# Designing an antibody Fv against methionine–tRNA ligase

Target, methionine–tRNA ligase: MADPISYDDFAKIELRIAKVLEARPHPNADKLLLLQVDVGDQQKQIVAGIKQHYAPENLIGKSIVIVNNLEPAMLRGEASNGMLLAASSGDQVVLLTPDDPTCLPGSKVK

Starting Fv, numbered sequentially along each chain: VH: EVQLVESGGGLVQPGGSLRLSCAASGFTSGRQQTHWVRQAPGKGLEWVAYIFSGYFVTDYADSVKGRFTISADTSKNTAYLQMNSLRAEDTAVYYCAREVQIKIGKEYIYKFYWGQGTLVTVSS VL: DIQMTQSPSSLSASVGDRVTITCRASQDISEELAWYQQKPGKAPKLLIYSADILNSGVPSRFSGSGSGTDFTLTISSLQPEDFATYYCQQDYSLQLTFGQGTKVEIK

Predicted starting complex, target first:
């Protein structure tokens, strides 16, 4: 499948637990959501392609895993300062969450 | 150097299938927003589909919805267009195009790179 | 969908002429507009992106302007290699749309 990567390449990725504070439809892309997330030391917007799999109201308060140091992007007029991680399982897109609900926003993921 | 190379075009009868490939090289971004755009002989450009693979999103023009499927293999830096139930009106040169985010100073701008195209002919 | 209307659909001009092509969007697309040149049998070639940014390697006689709904491509002094079809394209939405094209022909 994919070629191996070095540990140094993996170590460049800052993975964090984030808590969803707000979720709303993207105004210009009908399959995208805008998420405001708490990463512990800051709050930031990320754009996510999970609208067809999660109702926005069911995302509030959910803990997710994000790539926190992704280069900023403007996605059809909305800023995205990170990217959530999800698994594709059959036809479903499934969010990754911490097993223990006491995991704090901003917790490092290694 | 950035390159996109389409392949898989050819002659096929109505009702048949083809699979197009769009192989990318020289791109540094991990975000893959790849589009297929087609041009019928003597006609203008028509958007067909996109895949936004980092965001689990695809979409299609109404004229191909249900018949065409776009996918990507990020390990091969390649996007695919599976075309089923082909019709005469699907005859066109098919281009892939990829949006690239470019950093200029502290700002980001976006432009599309295009492949050379691959001809699909649907004829009895 | 965002509809893009180009004008004119064709024009005849001589070498040295100033050529202006317009593109109107059905809604405000900010500056998210590109211009392409296409010659027969070739892929579209990007000229201008973000409404007014000249792509690398494109001659300075090409320029773009506009924002919102009204956009213009100008060729200040037409050259023999500029006879082609020109397209505008919005990328404000994920579903790209193109103008119908403007064919620039030798007079």

All structures and binding outcomes here are computed predictions, not experimental measurements.

## Design 1: H:Q101L

The heavy-chain mutation H:Q101L is predicted to be strongly deleterious. In the starting design, H:Gln101 of CDR-H3 only grazes Ala73 and Met74 (residues without a chain prefix are the target's). The leucine variant cannot be placed reliably on the target, and such faint original contacts do not explain so large an effect. The starting design remains the reference.

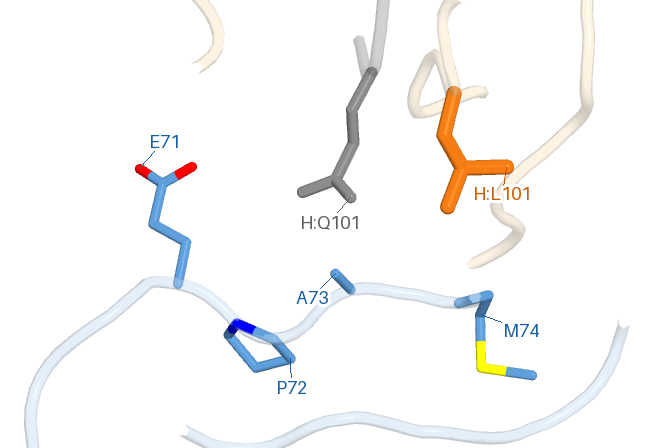
H:Q101L beside target Ala73 and Met74, with the old side chain gray, the new one orange and target residues blue. Each close-up shows one of several predicted models, with close polar atoms joined by dashes; the text counts only contacts that most of the models share.

## Design 2: L:Y92L

With L:Y92L in the light chain, the design is predicted to bind more tightly. L:Tyr92, in CDR-L3, lies against target Asn28 and hydrogen-bonds to it, while leucine keeps only the packing. L:Ser93 also loses its backbone hydrogen bond to Arg76, and L:Leu94 leaves Leu32. These losses do not account for the gain, though a smaller side chain may fit this target loop more easily. This design becomes the reference.

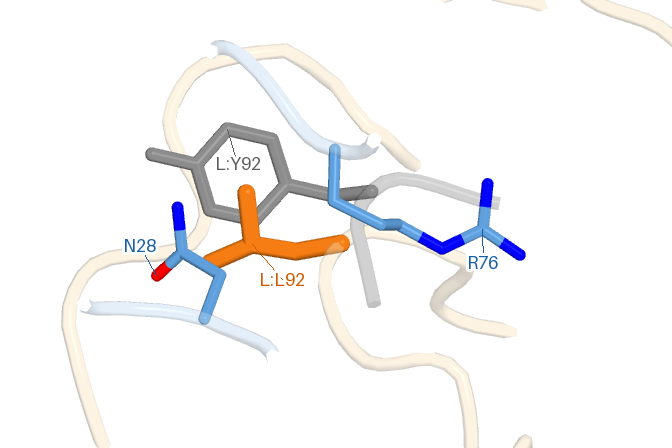
L:Y92L with target Asn28 and Arg76.

## Design 3: L:L94Y

The predicted effect of L:L94Y is positive. Leucine at this CDR-L3 position rests on Ala29 and Arg76, and tyrosine reaches Leu32 as well, suggesting that the ring fills the space better. Elsewhere, H:Gln101 takes over from H:Tyr110 in packing against Met74, and H:Tyr110 gains a hydrogen bond to the Arg76 backbone while H:Gln33 loses its bond to that residue. The mutation is carried forward.

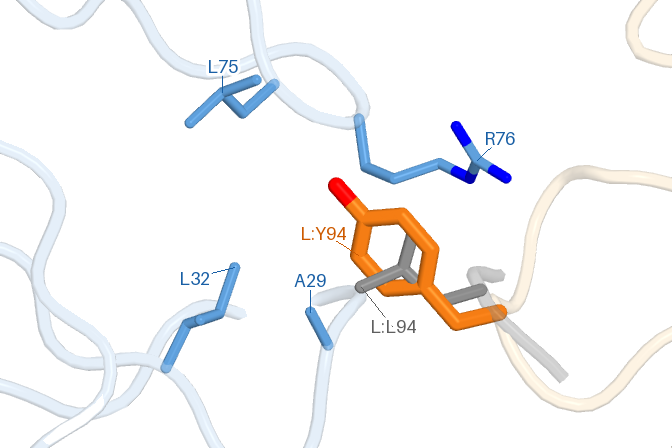
L:L94Y among target Ala29, Leu32, Leu75 and Arg76.

## Design 4: H:Q101F

H:Q101F gives a design predicted to bind more weakly. In the reference, H:Gln101 packs against Met74 and hydrogen-bonds to its backbone. Phenylalanine has no polar group for that bond and settles on Ala73 instead. Added packing of H:Tyr110 on Met74 and H:Ser75 on Ala2 does not compensate. Together with design 1, this suggests that the position suits a polar amide better than a hydrophobic side chain. Glutamine stays.

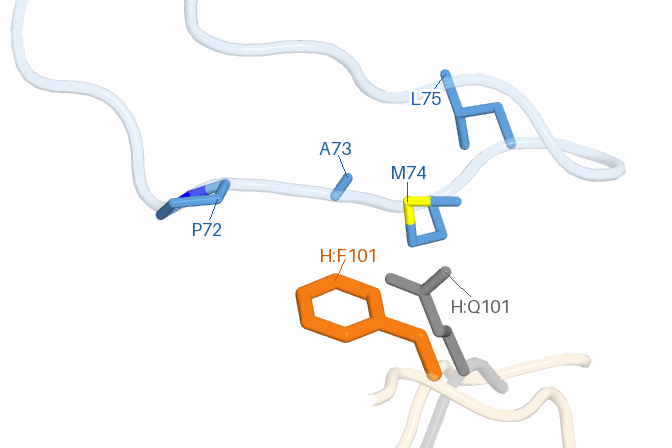
H:Q101F along target Pro72, Ala73, Met74 and Leu75.

## Design 5: H:Y108W + L:S93V

The pair H:Y108W + L:S93V is predicted to be beneficial. In CDR-H3, H:Trp108 covers Met74 as the tyrosine did, offering the methionine a broader aromatic face. In CDR-L3, serine only brushes Asn28 and Arg76, whereas L:Val93 packs against Asn28. H:Gln101 loses its packing on Met74. Added nonpolar surface may explain the gain, but neither mutation can be credited alone. Both enter the reference.

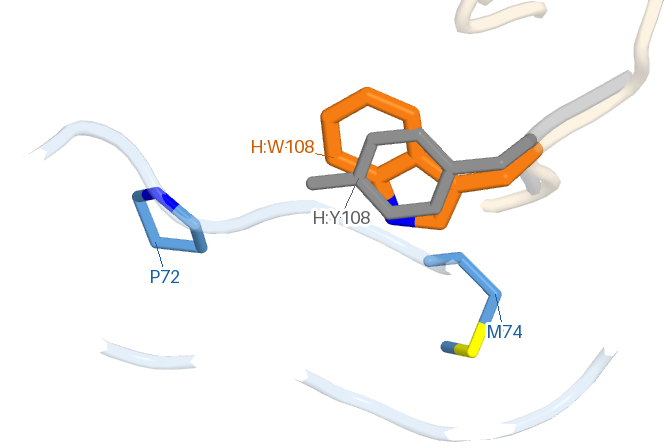
H:Y108W with target Pro72 and Met74.

## Design 6: H:G54R + H:F112I

With H:G54R + H:F112I, the Fv is predicted to bind much more weakly. H:Gly54 in CDR-H2 makes marginal contact with Met83, as H:Phe112 in CDR-H3 does with Arg76. No dependable model of the mutant complex emerges. Arginine may be too bulky for the glycine site, or the phenylalanine may support its loop, and the two effects cannot be separated. Neither mutation is kept.

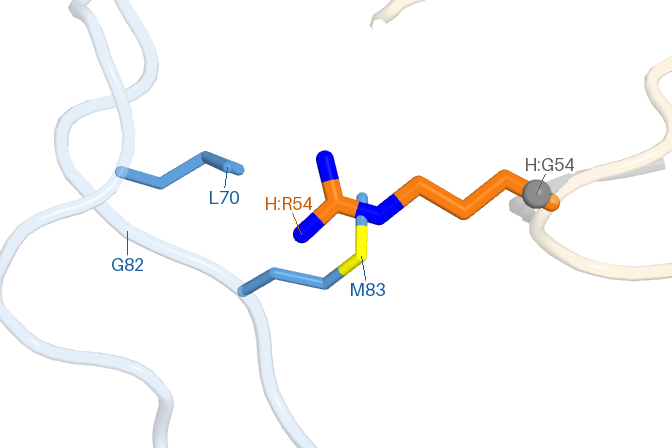
H:G54R laid onto the reference pose, near target Leu70, Gly82 and Met83.

## Design 7: H:Y110L

H:Y110L has a positive predicted effect. H:Tyr110, in CDR-H3, packs against Arg76 and hydrogen-bonds to the backbones of Met74 and Arg76. Leucine keeps only a light touch on Arg76, so the benefit probably arises elsewhere. H:Tyr55 gains a main-chain hydrogen bond with the Gly49 backbone and packing on Ala73, H:Arg31 moves its packing from Leu70 to Glu71, and H:Val57 releases Lys31 and Gly49. The smaller residue may let the other heavy-chain loops settle more favorably. This is the new reference.

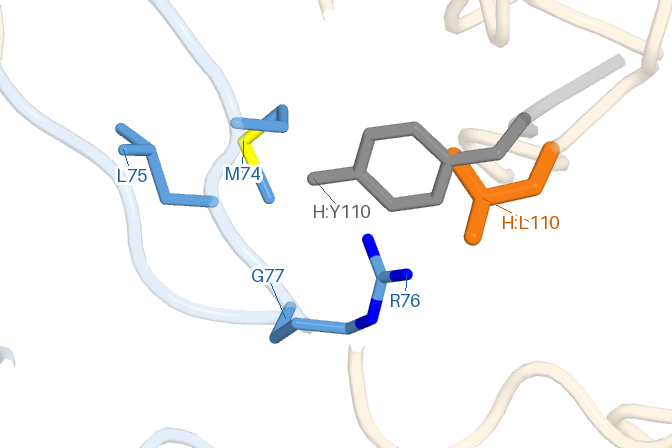
H:Y110L beside target Met74, Leu75, Arg76 and Gly77.

## Design 8: L:Y94V + L:L96V

The combination L:Y94V + L:L96V is predicted to be strongly deleterious. By now L:Tyr94 rests on Ala29 and hydrogen-bonds to Asp30 and the Lys31 backbone. Valine lacks these bonds, although it packs against Ala29 and Arg76 and its backbone bonds to that of Asn28. L:Leu96 and L:Val96 both merely skim Arg76. The contacts point toward the lost tyrosine, but the second mutation may contribute. Both are dropped.

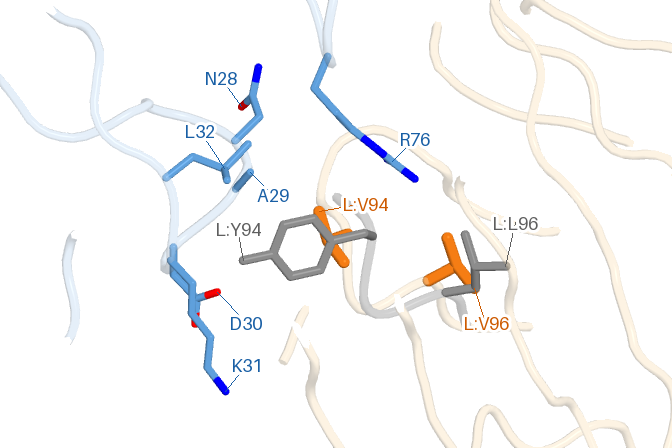
L:Y94V + L:L96V with target Asn28 to Leu32 and Arg76.

## Design 9: H:Y55L + L:Y94L

For H:Y55L + L:Y94L, the predicted effect is strongly negative. H:Tyr55, in CDR-H2, lies against Ala73, Leu75 and Met83 and bonds to Gly49 through its backbone, whereas leucine reaches only Leu32. L:Leu94 packs against Ala29 and Arg76 but lacks the bonds to Asp30 and Lys31. H:Arg31 also lets go of Glu71 and Pro72, while H:Phe52 and H:Val57 gain some packing. Either missing tyrosine could be responsible, and the reference keeps both.

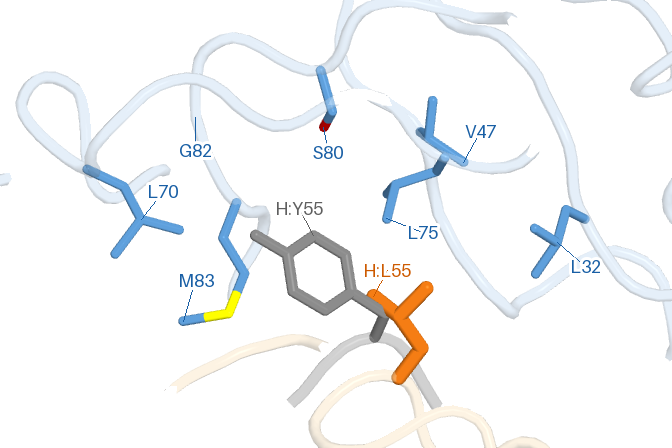
H:Y55L with target residues including Leu32, Leu75 and Met83.

## Design 10: H:D59M

The H:D59M design is predicted to bind far more weakly. H:Asp59, in CDR-H2, packs against Lys31 and forms a salt bridge with it, despite sitting near the negative charge of Asp30. Methionine removes that repulsion but scarcely reaches either residue. L:Tyr94 and L:Gln95 also lose their hydrogen bonds to this target loop, and new contacts with Met74 and Arg76 do not make up for it. The salt bridge appears to outweigh the repulsion, and aspartate is retained.

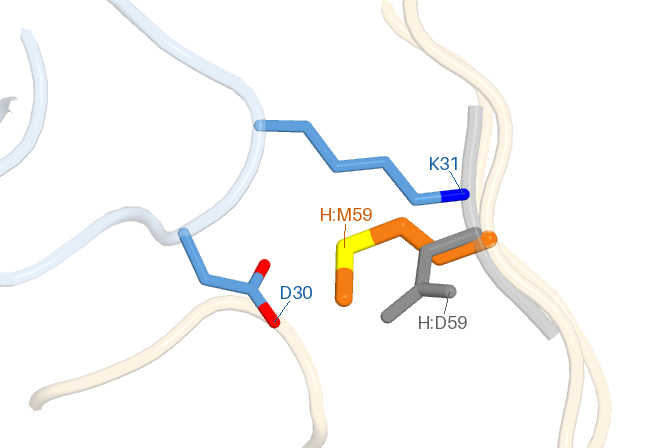
H:D59M facing target Asp30 and Lys31.

## Design 11: L:Y94R

L:Y94R is predicted to be highly deleterious. It removes the ring that rests on Ala29 and the hydroxyl suited to bonding with Asp30 and the Lys31 backbone. Arginine might seem a natural partner for Asp30, but it also brings a flexible, positive side chain near Lys31. The modelled complex is too uncertain to show whether that is the cause. The reference is unchanged.

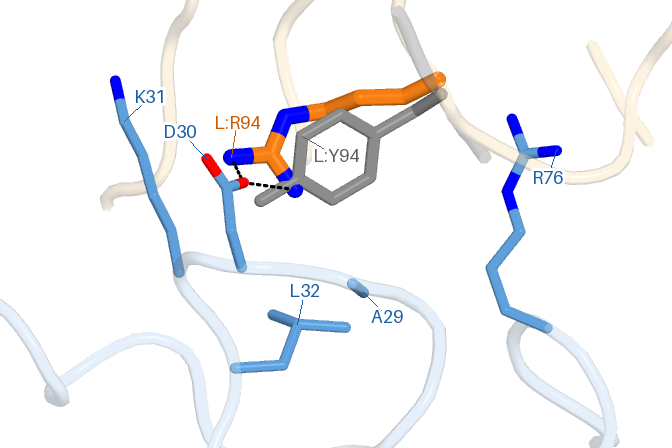
L:Y94R with target Ala29, Asp30, Lys31, Leu32 and Arg76.

## Design 12: H:G54V

The predicted effect of H:G54V is negative. Valine packs against Met83, which glycine hardly reaches. Next door, however, H:Tyr55 trades its Gly49 backbone bond and Ala73 packing for contact with Val47, and H:Arg31 slips from Glu71 back to Leu70. Much of the rearrangement from design 7 is undone. Glycine may give CDR-H2 room or flexibility that it needs, which would also fit design 6. It stays in place.

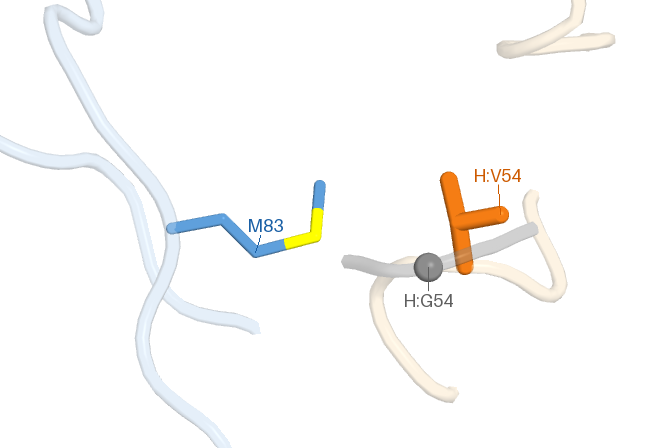
H:G54V next to target Met83.

## Design 13: L:L92I

L:L92I is predicted to be neutral. Isoleucine lies against Asn28 just as leucine does. The two are alike in size and hydrophobicity, and the position seems indifferent to where the side chain branches. The reference keeps leucine.

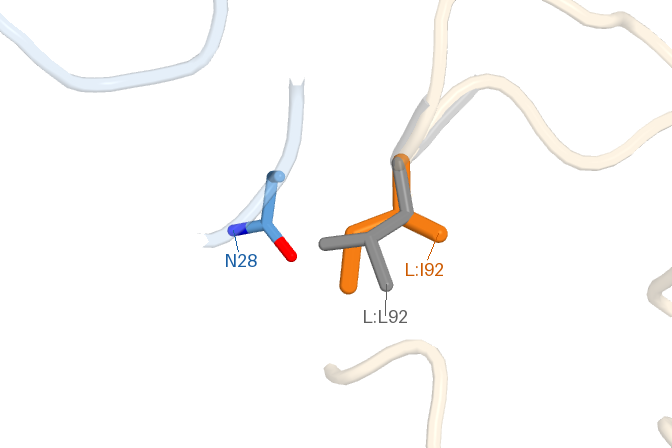
L:L92I next to target Asn28.

## Design 14: L:L96Q

With L:L96Q, the design is predicted to bind more weakly. Both side chains only graze Arg76, so direct contacts do not explain the result. Farther off, H:Arg31 and H:Tyr55 lose packing on Glu71 and Ala73 respectively, while H:Val57 gains it on Lys31. This end of CDR-L3 commonly meets the heavy chain, so a polar residue might disturb how the domains sit together. The mutation is discarded.

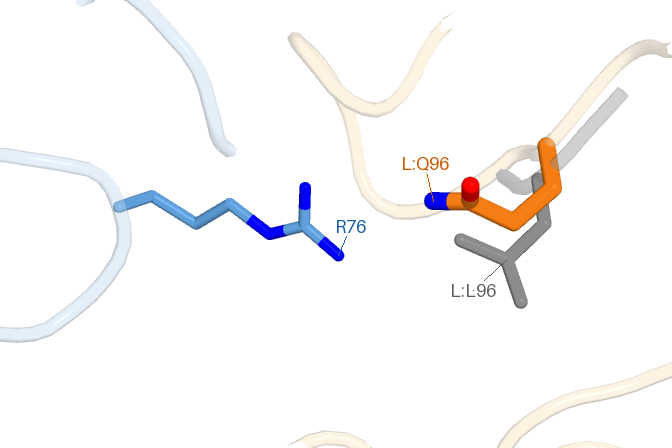
L:L96Q near target Arg76.

## Design 15: L:Q95R

A large negative effect is predicted for L:Q95R. L:Gln95, in CDR-L3, hydrogen-bonds to Asp30. Arginine, despite its complementary charge, finds no lasting contact with the target. L:Tyr94 also loses its bond to Asp30 and H:Phe56 its packing on Leu84, and new hydrogen bonds to Met74 and Arg76 do not compensate. The reach and geometry of the amide probably matter more here than charge. Glutamine remains.

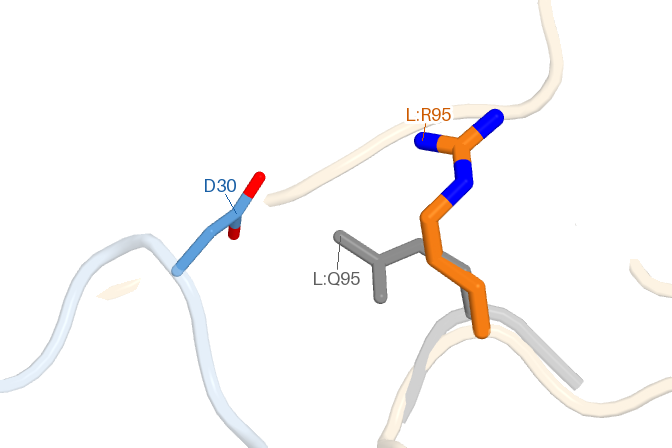
L:Q95R with target Asp30.

## Design 16: H:D59Y

H:D59Y is predicted to be strongly deleterious. The salt bridge and packing with Lys31 disappear, and tyrosine makes no stable target contact in their place. The Fv shifts on the target, and H:Arg31 loses its hold on Glu71 and Pro72. Since flexible methionine and aromatic tyrosine both fare poorly, the missing carboxylate is the likely common cause. The reference stands.

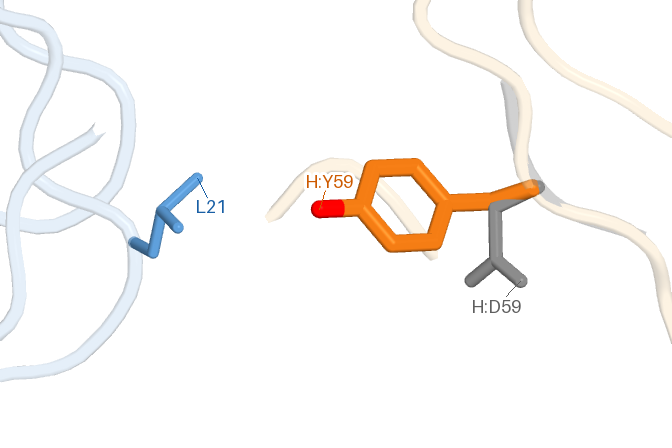
H:D59Y with the old binder laid onto the new pose, showing target Leu21.

## Design 17: H:V57E

The design carrying H:V57E is predicted to bind much more weakly. H:Val57, in CDR-H2, sits against Leu32, and the glutamate variant yields no trustworthy placement. A charge beside that nonpolar side chain would plausibly be costly to strip of water, especially with H:Asp59 close by. Valine is kept.

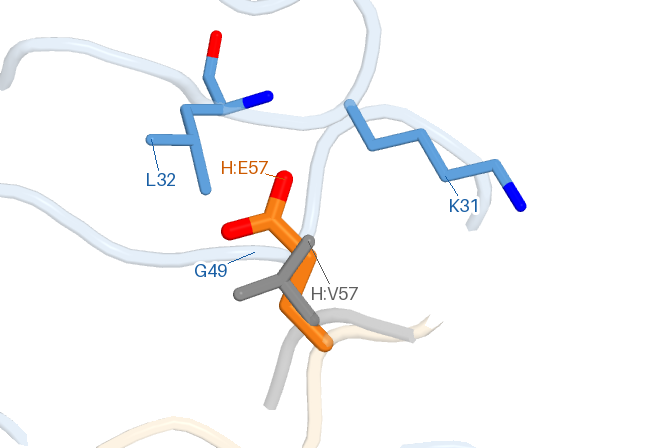
H:V57E laid onto the reference pose, with target Lys31, Leu32 and Gly49.

## The final design

The best overall is design 7, which carries H:Y108W + H:Y110L + L:Y92L + L:S93V + L:L94Y. It is predicted to bind much more tightly than the starting Fv, and its interface is modelled with confidence.

Final sequence: VH: EVQLVESGGGLVQPGGSLRLSCAASGFTSGRQQTHWVRQAPGKGLEWVAYIFSGYFVTDYADSVKGRFTISADTSKNTAYLQMNSLRAEDTAVYYCAREVQIKIGKEWILKFYWGQGTLVTVSS VL: DIQMTQSPSSLSASVGDRVTITCRASQDISEELAWYQQKPGKAPKLLIYSADILNSGVPSRFSGSGSGTDFTLTISSLQPEDFATYYCQQDLVYQLTFGQGTKVEIK

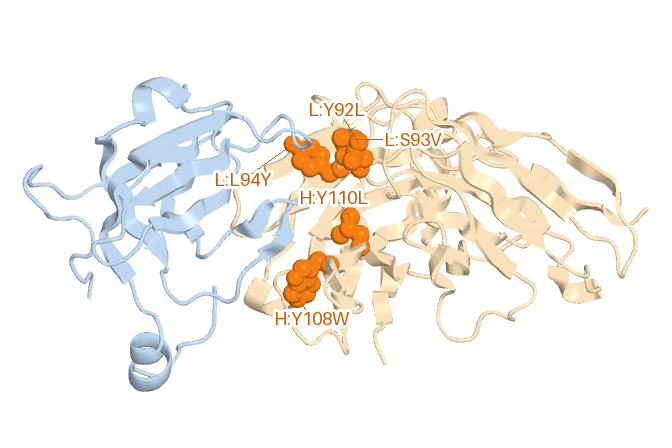
The final complex, with the target pale blue, the binder pale orange and side chains that differ from the start as orange spheres.

## What this target wants from a binder

At the target loop from Asn28 to Leu32, the predictions favor well-placed polar groups flanked by nonpolar packing. These are a carboxylate at H:Asp59 for Lys31, a phenol at L:Tyr94 for Ala29, Asp30 and the Lys31 backbone, and an amide at L:Gln95 for Asp30. Aliphatic residues surround them, with H:Val57 on Leu32 and L:Leu92 (or isoleucine) and L:Val93 on Asn28.

On the target's strands, the favored design relies on aromatics. H:Phe52 and H:Tyr55 cover Leu75, H:Phe56 meets Leu84, Ala86 and Val93, and H:Trp108 joins the polar H:Gln101 at Met74. H:Arg31 bonds to the backbone of Glu71 and Pro72, and H:Glu99 pairs with Arg76. The roles of these charged residues and the two phenylalanines rest on modelled contacts alone, while H:Tyr55, H:Trp108 and L:Val93 are tested only in paired mutations.

The predictions also favor H:Gly54, H:Leu110 and L:Leu96, which hardly meet the target and may help seat the loops. They argue against hydrophobic replacements for H:Gln101 or H:Asp59, added bulk at H:Gly54, a negative charge at H:Val57, and arginine at L:Tyr94 or L:Gln95, even with target Asp30 close by.